Improving the predicted binding of a nanobody to a Chloroflexota cyclase

The target is a cyclase from Chloroflexota, or possibly one domain of it. The site combines a helical face, where acidic and hydrophobic side chains mingle, with the exposed edge of a beta strand.

Target sequence: MEAGTMAHQFVPHTVDDYDRWRAAYDDHLPTRQEYGLKELGVHRGADNSNDITIVFEAESLERVMAFAESSDLKEAMIAAGVQGMPDIWFTD

Starting nanobody sequence: QVQLQESGGGLVQAGGSLRLSCAASGSDIKDLFVGWYRQAPGKQRELLASITSFGLRAYADSVKDRFTISRDNAKNTVYLQINSLKPEDTAVYYCNSRQKDDDGELYQYWGQGTQVTVSS

Structure prediction before any mutation:
Amino acid sequence: MEAGTMAHQFVPHTVDDYDRWRAAYDDHLPTRQEYGLKELGVHRGADNSNDITIVFEAESLERVMAFAESSDLKEAMIAAGVQGMPDIWFTD
Amino acid sequence: QVQLQESGGGLVQAGGSLRLSCAASGSDIKDLFVGWYRQAPGKQRELLASITSFGLRAYADSVKDRFTISRDNAKNTVYLQINSLKPEDTAVYYCNSRQKDDDGELYQYWGQGTQVTVSS
């Protein structure tokens, strides 16, 4: 268990359609706030603008893990048209 | 009651590889959130990699190029492949599972650990 250090999570993923993804992502804001995830950036790939990387900040890895294991995240990924199952990474 | 048993540790030369296993009993691994941690003497336990019940994998940036988490539902086992090992990877490696019940209570289960020792 990690305590007292801000954690950062990087979510690179490919989406079917940016506008669909953006609408679903924006609709999910209240849920992300409930888990304590603060968006630091949304970056579109230079070679493929449907390659999206989101950067989140959270007060702890425990908060990141709570969101990652939730059915809320699974459902959000489906609604947003995320292709496949992305690998993500984190720093703290 | 979920029980977890790690195996696959040992002594290995720097640059080598090991595959650690986390065998589950008492629940189906496909229904669990599983994480791999390590703890070196005098240091805090650190999360290395995790896999959700729906297959989403996460890695600590420090190991993402060298470690891979995977799951074999038929063997009820989660693996951590650890490559390009360095002496600083020497630690006890633990697997952990997490579940929430209907009331939102979080249950955690830890294995006993497997020692990895990397010689230079």
């Amino acid at each position: 268990m990690e305590a007292g250090t801000m954690a950062h999570q990087f979510v690179p993923h490919t989406v079917d359609d940016y506008d669909r993804w953006r609408a679903a992502y924006d609709d999910h804001l209240p849920t992300r706030q409930e888990y304590g995830l603060k968006e630091l950036g949304v970056h579109r790939g230079a070679d493929n603008s449907n390659d999206i990387t989101i950067v989140f900040e959270a007060e702890s890895l425990e908060r990141v893990m709570a969101f990652a294991e939730s059915s809320d995240l699974k459902e959000a990924m489906i609604a947003a048209g995320v292709q496949g199952m992305p690998d993500i990474w984190f720093t703290d | 009651q979920v029980q977890l048993q790690e195996s696959g540790g040992g002594l290995v030369q720097a640059g080598g590889s090991l595959r650690l296993s986390c065998a589950a009993s008492g629940s189906d691994i496909k229904d669990l959130f599983v994480g791999w941690y390590r703890q070196a003497p005098g240091k805090q336990r650190e999360l290395l990699a995790s896999i959700t019940s729906f297959g989403l994998r996460a890695y600590a940036d420090s190991v993402k190029d060298r470690f891979t988490i995977s799951r074999d539902n038929a063997k009820n086992t989660v693996y951590l492949q650890i490559n390009s090992l360095k002496p600083e990877d020497t630690a006890v490696y633990y697997c952990n599972s997490r579940q929430k019940d209907d009331d939102g209570e979080l249950y955690q289960y830890w294995g006993q650990g497997t020692q990895v020792t990397v010689s230079s």

All structures and outcomes here are computed predictions, with no experimental test behind them. Residues are numbered sequentially along each chain, not by an antibody scheme.

At the start, binder R57, Y59 and D61, in and just after CDR2, form backbone hydrogen bonds with target I88 and F90. Binder F33 in CDR1 and R98 in CDR3 meet the helix around target M65. Each variant is made from the best design so far, the incumbent.

Is the variant with R57->Y, R98->Y and K100->E predicted to lose affinity for the target? Yes, a great deal. Binder R57 originally forms a salt bridge with target D87, and binder R98 with target E62 and E69. Tyrosines cannot supply those charges, but the variant has no reliable modelled placement, so the cause is uncertain.

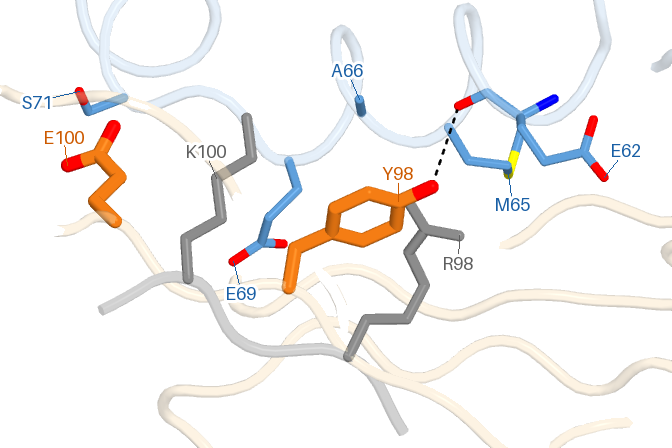
R98->Y and K100->E near target E62, M65 and E69, with old side chains gray, new ones orange and target residues blue. Dashes in these pictures mark polar contacts in a single prediction; the description keeps to bonds found in a majority of the models.

I need a binder at least as good as the incumbent. Does the variant with R98->Y and Q99->Y clear that bar? No, its predicted binding falls far short. Binder position 98 trades its salt bridges to target E62 and E69 for a glancing touch on target M65, while position 99 stays unengaged. New hydrogen bonds from binder S53 to target E69 apparently do not compensate.

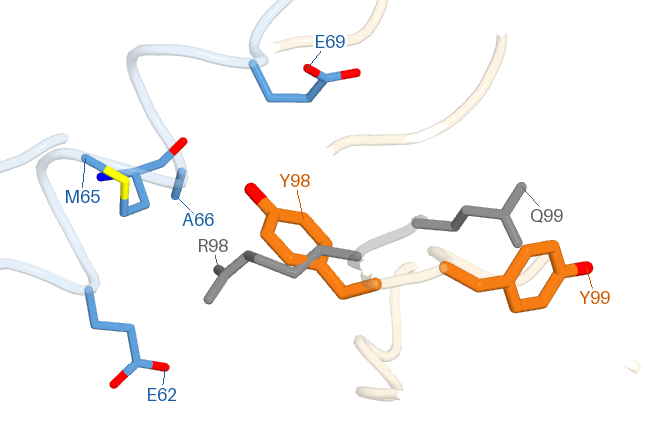
R98->Y and Q99->Y, with target E62, M65, A66 and E69.

Might the variant with F33->I, R98->Y and K100->E be expected to bind more poorly? No; it should bind better, and it becomes the incumbent. Binder I33 still lies against target M65 and E69, and binder Y98 rests on target E62. Previously unengaged, binder position 100 now hydrogen-bonds to target Y35 and pairs with the positive charge of target R63. Binder Y37 also gains a hydrogen bond to target E62. These additions may outweigh the lost arginine salt bridges, though no substitution can be credited alone.

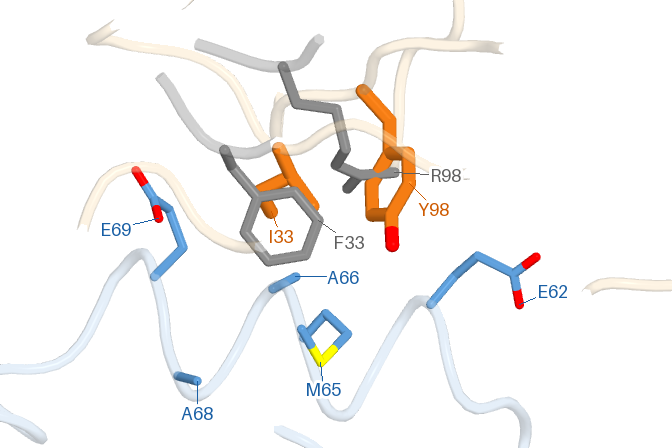
F33->I and R98->Y, with target E62, M65 and E69.

Is the predicted effect of G104->W with L106->N enhancing, neutral or detrimental? Detrimental, so neither is kept. In CDR3, binder G104 has a backbone hydrogen bond to target R63, and binder L106 leans on target E62 and R63. The tryptophan touches target E62 instead and the asparagine disengages, suggesting a looser hold on the helix.

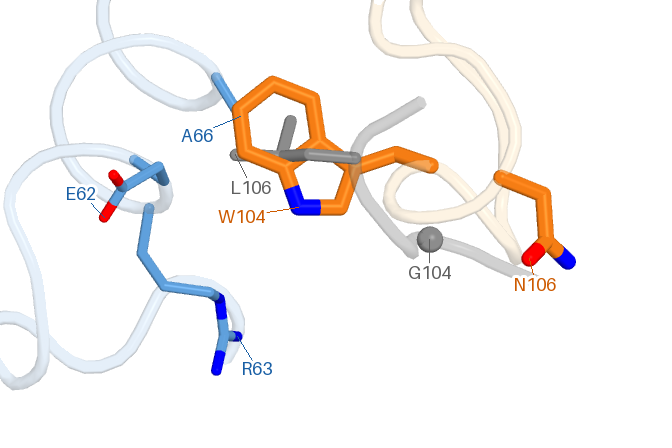
G104->W and L106->N near target E62, R63 and A66, with the old binder overlaid on the new pose.

How does predicted affinity change with K30->R, I33->M and E105->D? It falls, and the incumbent stays. Binder positions 30 and 105 make no lasting contact before or after, and the methionine meets target M65 and E69 as isoleucine does. The cost may be indirect, since binder Y37 loses target E62 and binder S50 leaves target M65.

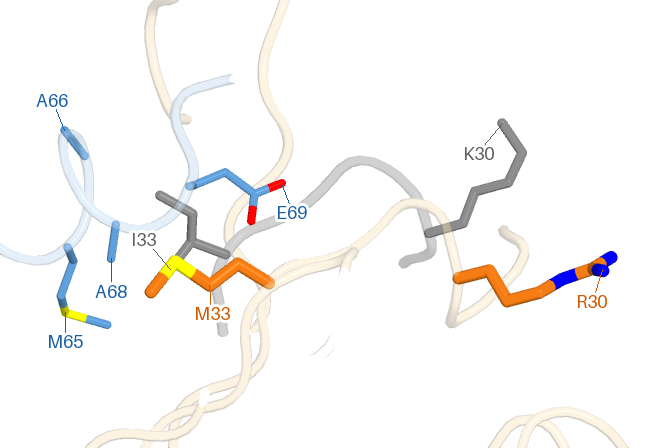
I33->M and K30->R, with target M65, A66, A68 and E69.

Does the variant with T52->L and F54->I lose predicted affinity? Yes, heavily. In CDR2, leucine sits more firmly than threonine on target M65, A68 and E69. However, binder F54 lies against target A68, K74 and M85, whereas isoleucine only grazes target A68 and E69. Losing the ring's reach is a plausible cause.

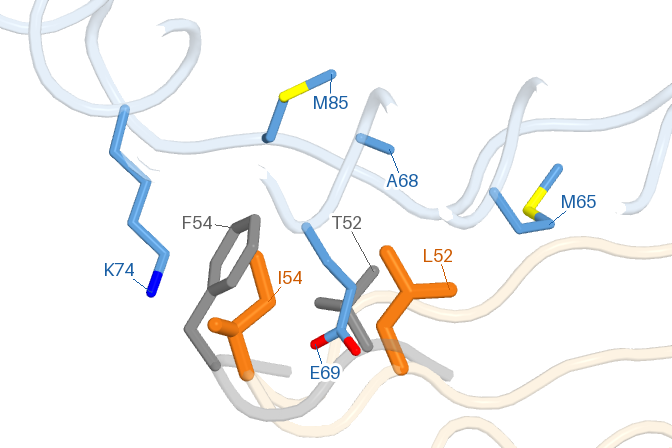
T52->L and F54->I, with target M65, A68, E69, K74 and M85.

Does the variant with L56->F, R57->S and Y98->K at least match the incumbent? No, it is predicted to fall far below it. The substitutions replace the leucine on target M85 and I88, the arginine paired with target D87 and the tyrosine on target E62. No dependable bound arrangement emerges to show which matters most.

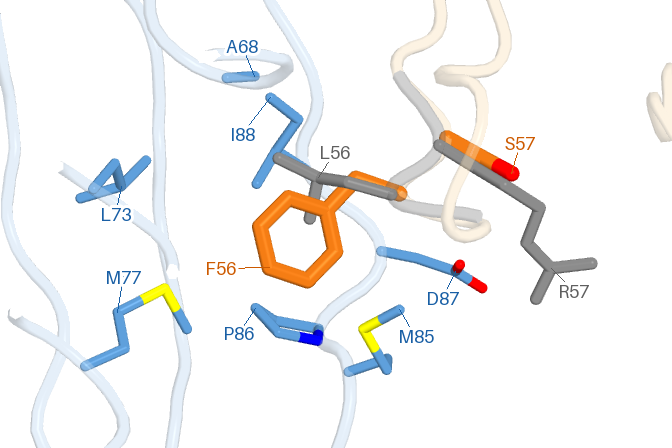
L56->F and R57->S, with target M85, P86, D87 and I88.

Should poorer binding be expected from D31->L, Y98->R and Q99->Y? No; binding should be similar, and the incumbent is retained. Binder R98 regains its salt bridge to target E62, while binder Y37 loses its hydrogen bond there, perhaps an even trade. Binder L31 gives up the aspartate's faint contact with target E69, and binder Y99 finds no steady partner.

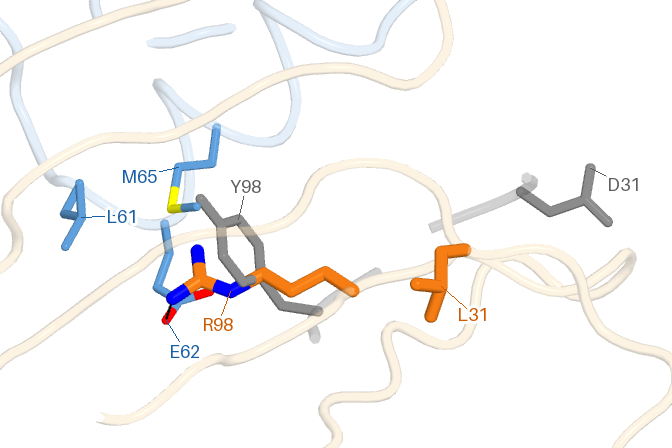
Y98->R and D31->L, with target L61, E62 and M65.

How should the modelled effect of T52->Y, S53->G and Y59->P be classed: enhancing, neutral or detrimental? Strongly detrimental, with no trustworthy pose. In the incumbent, binder S53 hydrogen-bonds to target E69, and the backbone of binder Y59 pairs with target I88 and F90. Glycine lacks the hydroxyl and proline the backbone NH, so both attachments may suffer.

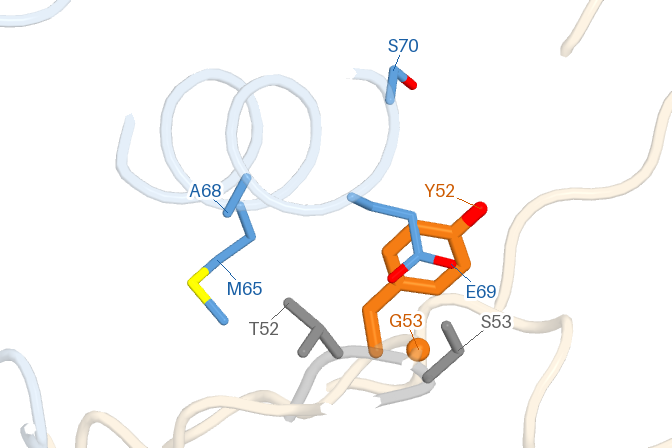
T52->Y and S53->G near target M65, A68 and E69, with the variant overlaid on the earlier design's pose.

What happens to predicted affinity with F54->I, Y98->I and G104->W? It falls sharply. None of the new residues holds the target steadily. Binder position 54 gives up target A68, K74 and M85, position 98 leaves target E62, and position 104 loses its backbone bond to target R63. The salt bridge from binder E100 also breaks, so the damage probably spans CDR2 and CDR3.

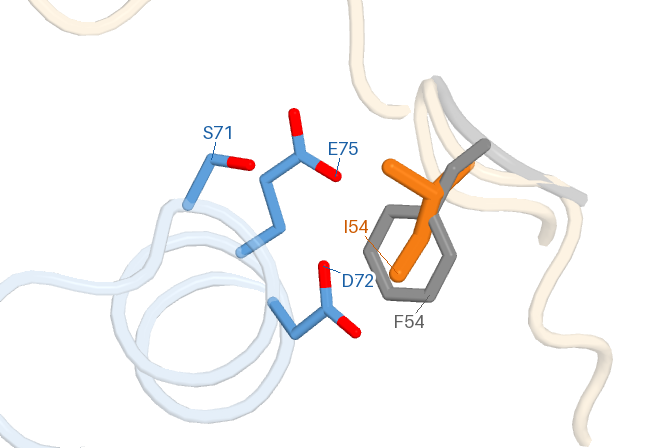
F54->I near target S71, D72 and E75, with the old binder overlaid on the new pose.

Is the variant with S50->F, T52->Y and R57->H computed to lose affinity? Yes, by a wide margin. Binder F50 extends from target M65 to target F90, and binder Y52 reaches target A68 and I88, but the nanobody shifts position, perhaps to accommodate the rings. Binder H57 keeps the backbone bond to target I88 while losing target D87.

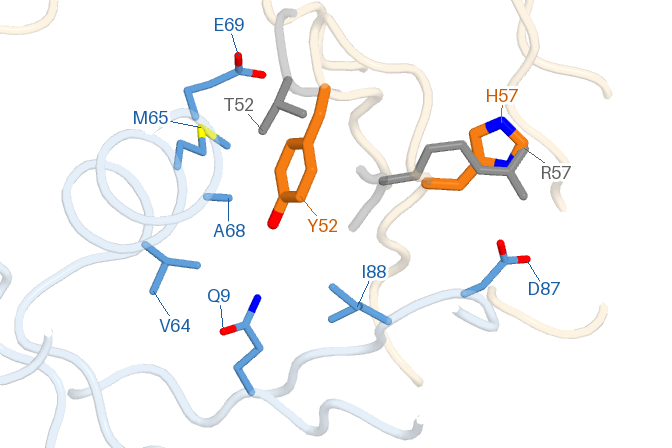
T52->Y and R57->H, with target M65, A68, D87 and I88.

With the incumbent as the bar, does I33->N alone clear it? No, its predicted binding falls short. Asparagine gains a hydrogen bond to target E69 but loses isoleucine's hydrophobic contact with target M65. Binder Y37, S50 and S53 lose helix contacts too, so in this background the new bond seems insufficient compensation.

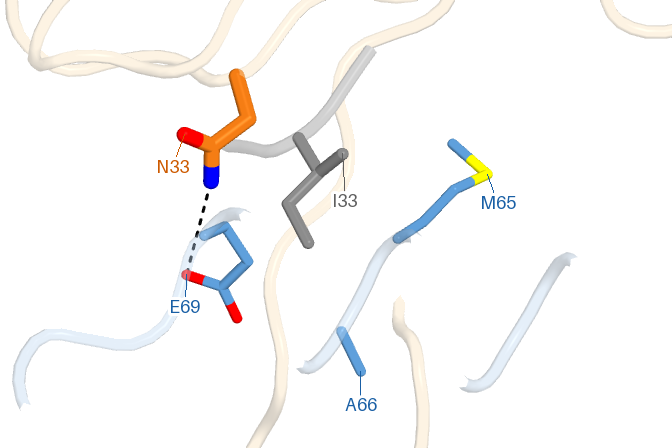
I33->N, with target M65, A66 and E69.

Might the variant with T52->H and G55->Y bind more poorly? Yes, much poorer binding is expected. Both positions go from slight to firm contact: binder H52 touches target M65 and hydrogen-bonds to target E69, and binder Y55 lies on target M85. Yet binder Y37 and A58 lose helix contacts, which suggests that the added bulk disturbs the wider fit.

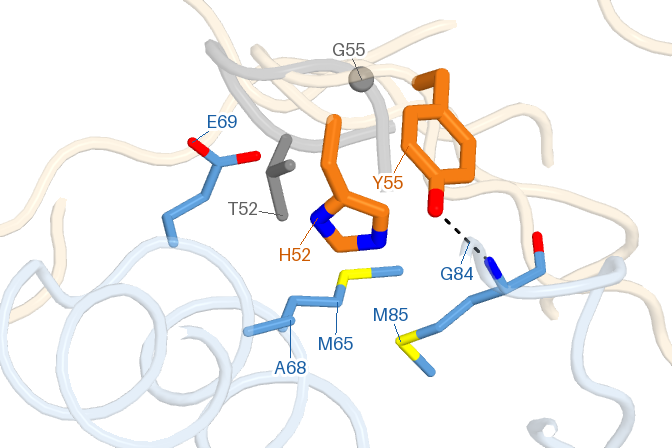
T52->H and G55->Y, with target M65, E69 and M85.

Is F54->W enhancing, neutral or detrimental for predicted affinity? Enhancing, and the variant becomes the incumbent. Tryptophan preserves phenylalanine's contacts with target A68, K74 and M85 and adds a hydrogen bond to the backbone of target A68. This lone substitution earns the credit, probably because indole combines a broad aromatic face with an NH donor.

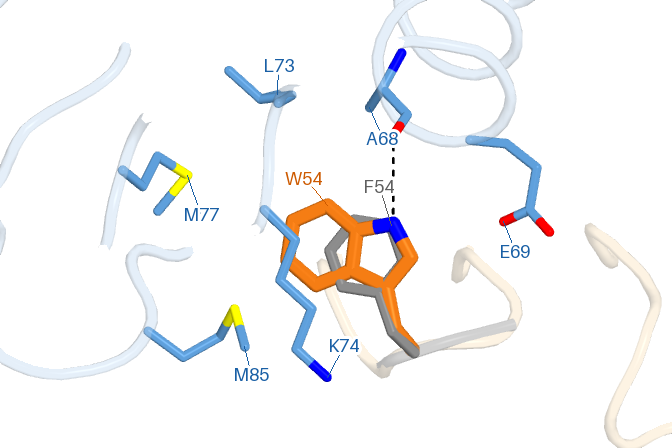
F54->W, with target A68, L73, K74, M77 and M85.

What change in predicted affinity results from I33->D? It drops steeply. The isoleucine resting on target M65 and E69 gives way to a negative charge beside that same acidic E69. Repulsion is the likely cause, compounded by binder S53 losing its hydrogen bonds to target E69.

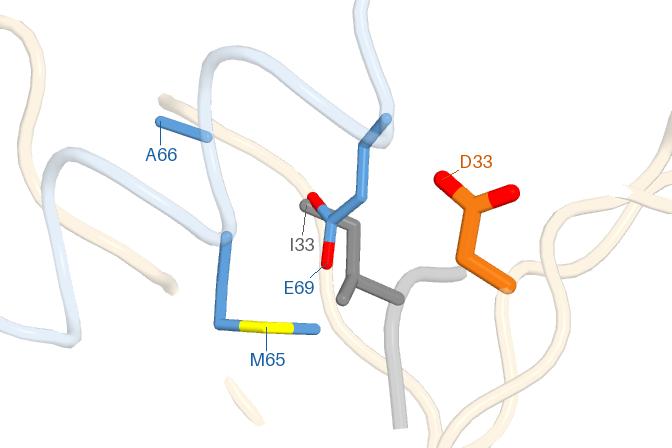
I33->D, with target M65, A66 and E69.

Does the variant with R57->Y and Q99->Y lose affinity? No, it is predicted to gain, and both substitutions are carried forward. Binder Y57 stays against target D87, with a hydrogen bond replacing the salt bridge, while position 99 remains unengaged. Binder L47 and T52 gain helix contacts as binder W54 and A58 lose some. Positive charge at position 57 thus seems dispensable here, though the contacts do not clearly explain the gain.

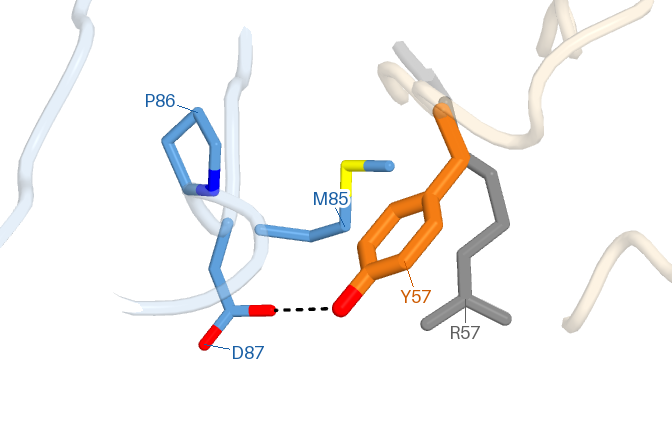
R57->Y, with target M85, P86 and D87.

Is the variant with I29->D, I33->N and Q108->D at least as good as the incumbent? Yes, it surpasses it in predicted binding and takes its place. Neither aspartate engages the target, and the residues they replace hardly do. Binder N33 keeps target E69 but lets go of target M65. Binder E100 gains a backbone hydrogen bond to target S70, yet approaches the like-charged target E34. These mixed changes leave the gain unexplained; since I33->N alone fares worse in an earlier background, context appears to matter.

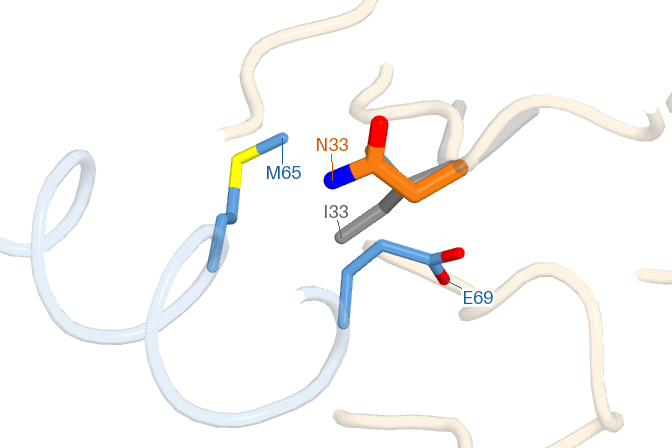
I33->N, with target M65 and E69.

Would N33->H, G55->Y and L56->F be expected to weaken binding? Yes, far weaker binding is predicted. In the incumbent, binder N33 touches target E69, binder G55 skims target M85, and binder L56 fits against target M85, P86 and I88. Larger rings may crowd these places, but the modelled complex is too uncertain to tell.

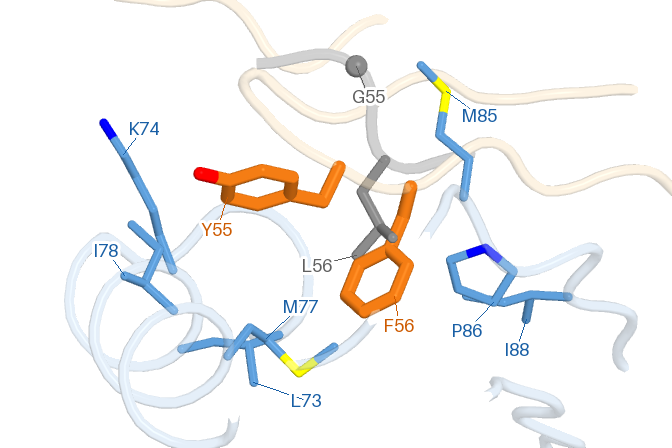
G55->Y and L56->F, with target M77, M85, P86 and I88.

The best design overall carries I29->D, F33->N, F54->W, R57->Y, R98->Y, Q99->Y, K100->E and Q108->D. It is predicted to bind far better than the start, with a confidently modelled interface.

Final sequence: QVQLQESGGGLVQAGGSLRLSCAASGSDDKDLNVGWYRQAPGKQRELLASITSWGLYAYADSVKDRFTISRDNAKNTVYLQINSLKPEDTAVYYCNSYYEDDDGELYDYWGQGTQVTVSS

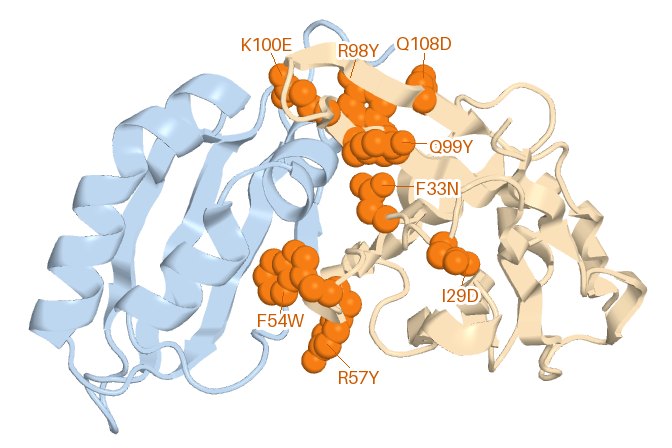
The final complex, with the target pale blue, the binder pale orange and side chains that differ from the start as orange spheres.

What does this target want from a binder? The predictions favor backbone pairing of binder Y59 and D61 along the target strand at I88 and F90, supported by packing from binder L47, A58, A60 and K64. They favor a large aromatic at binder position 54, with tryptophan the best tried, bonding to the backbone of target A68 and lying against target L73, K74, M77 and M85. Leucine at binder position 56 covers target M85, P86 and I88, and tyrosine or arginine at position 57 engages target D87.

On the helical face, the favored designs keep small residues at binder positions 50 and 52 and a serine at 53 that bonds to target E69. Tyrosine or arginine at binder position 98 meets target E62, and glutamate at 100 reaches target Y35. Binder position 33 suits an uncharged side chain: isoleucine or, in some backgrounds, asparagine.

The predictions argue most directly against an acid at binder position 33, beside target E69. They also disfavor added bulk at binder positions 50, 52, 55, 56 and 104, isoleucine at 54 and proline at 59, although each of these appears only alongside other substitutions.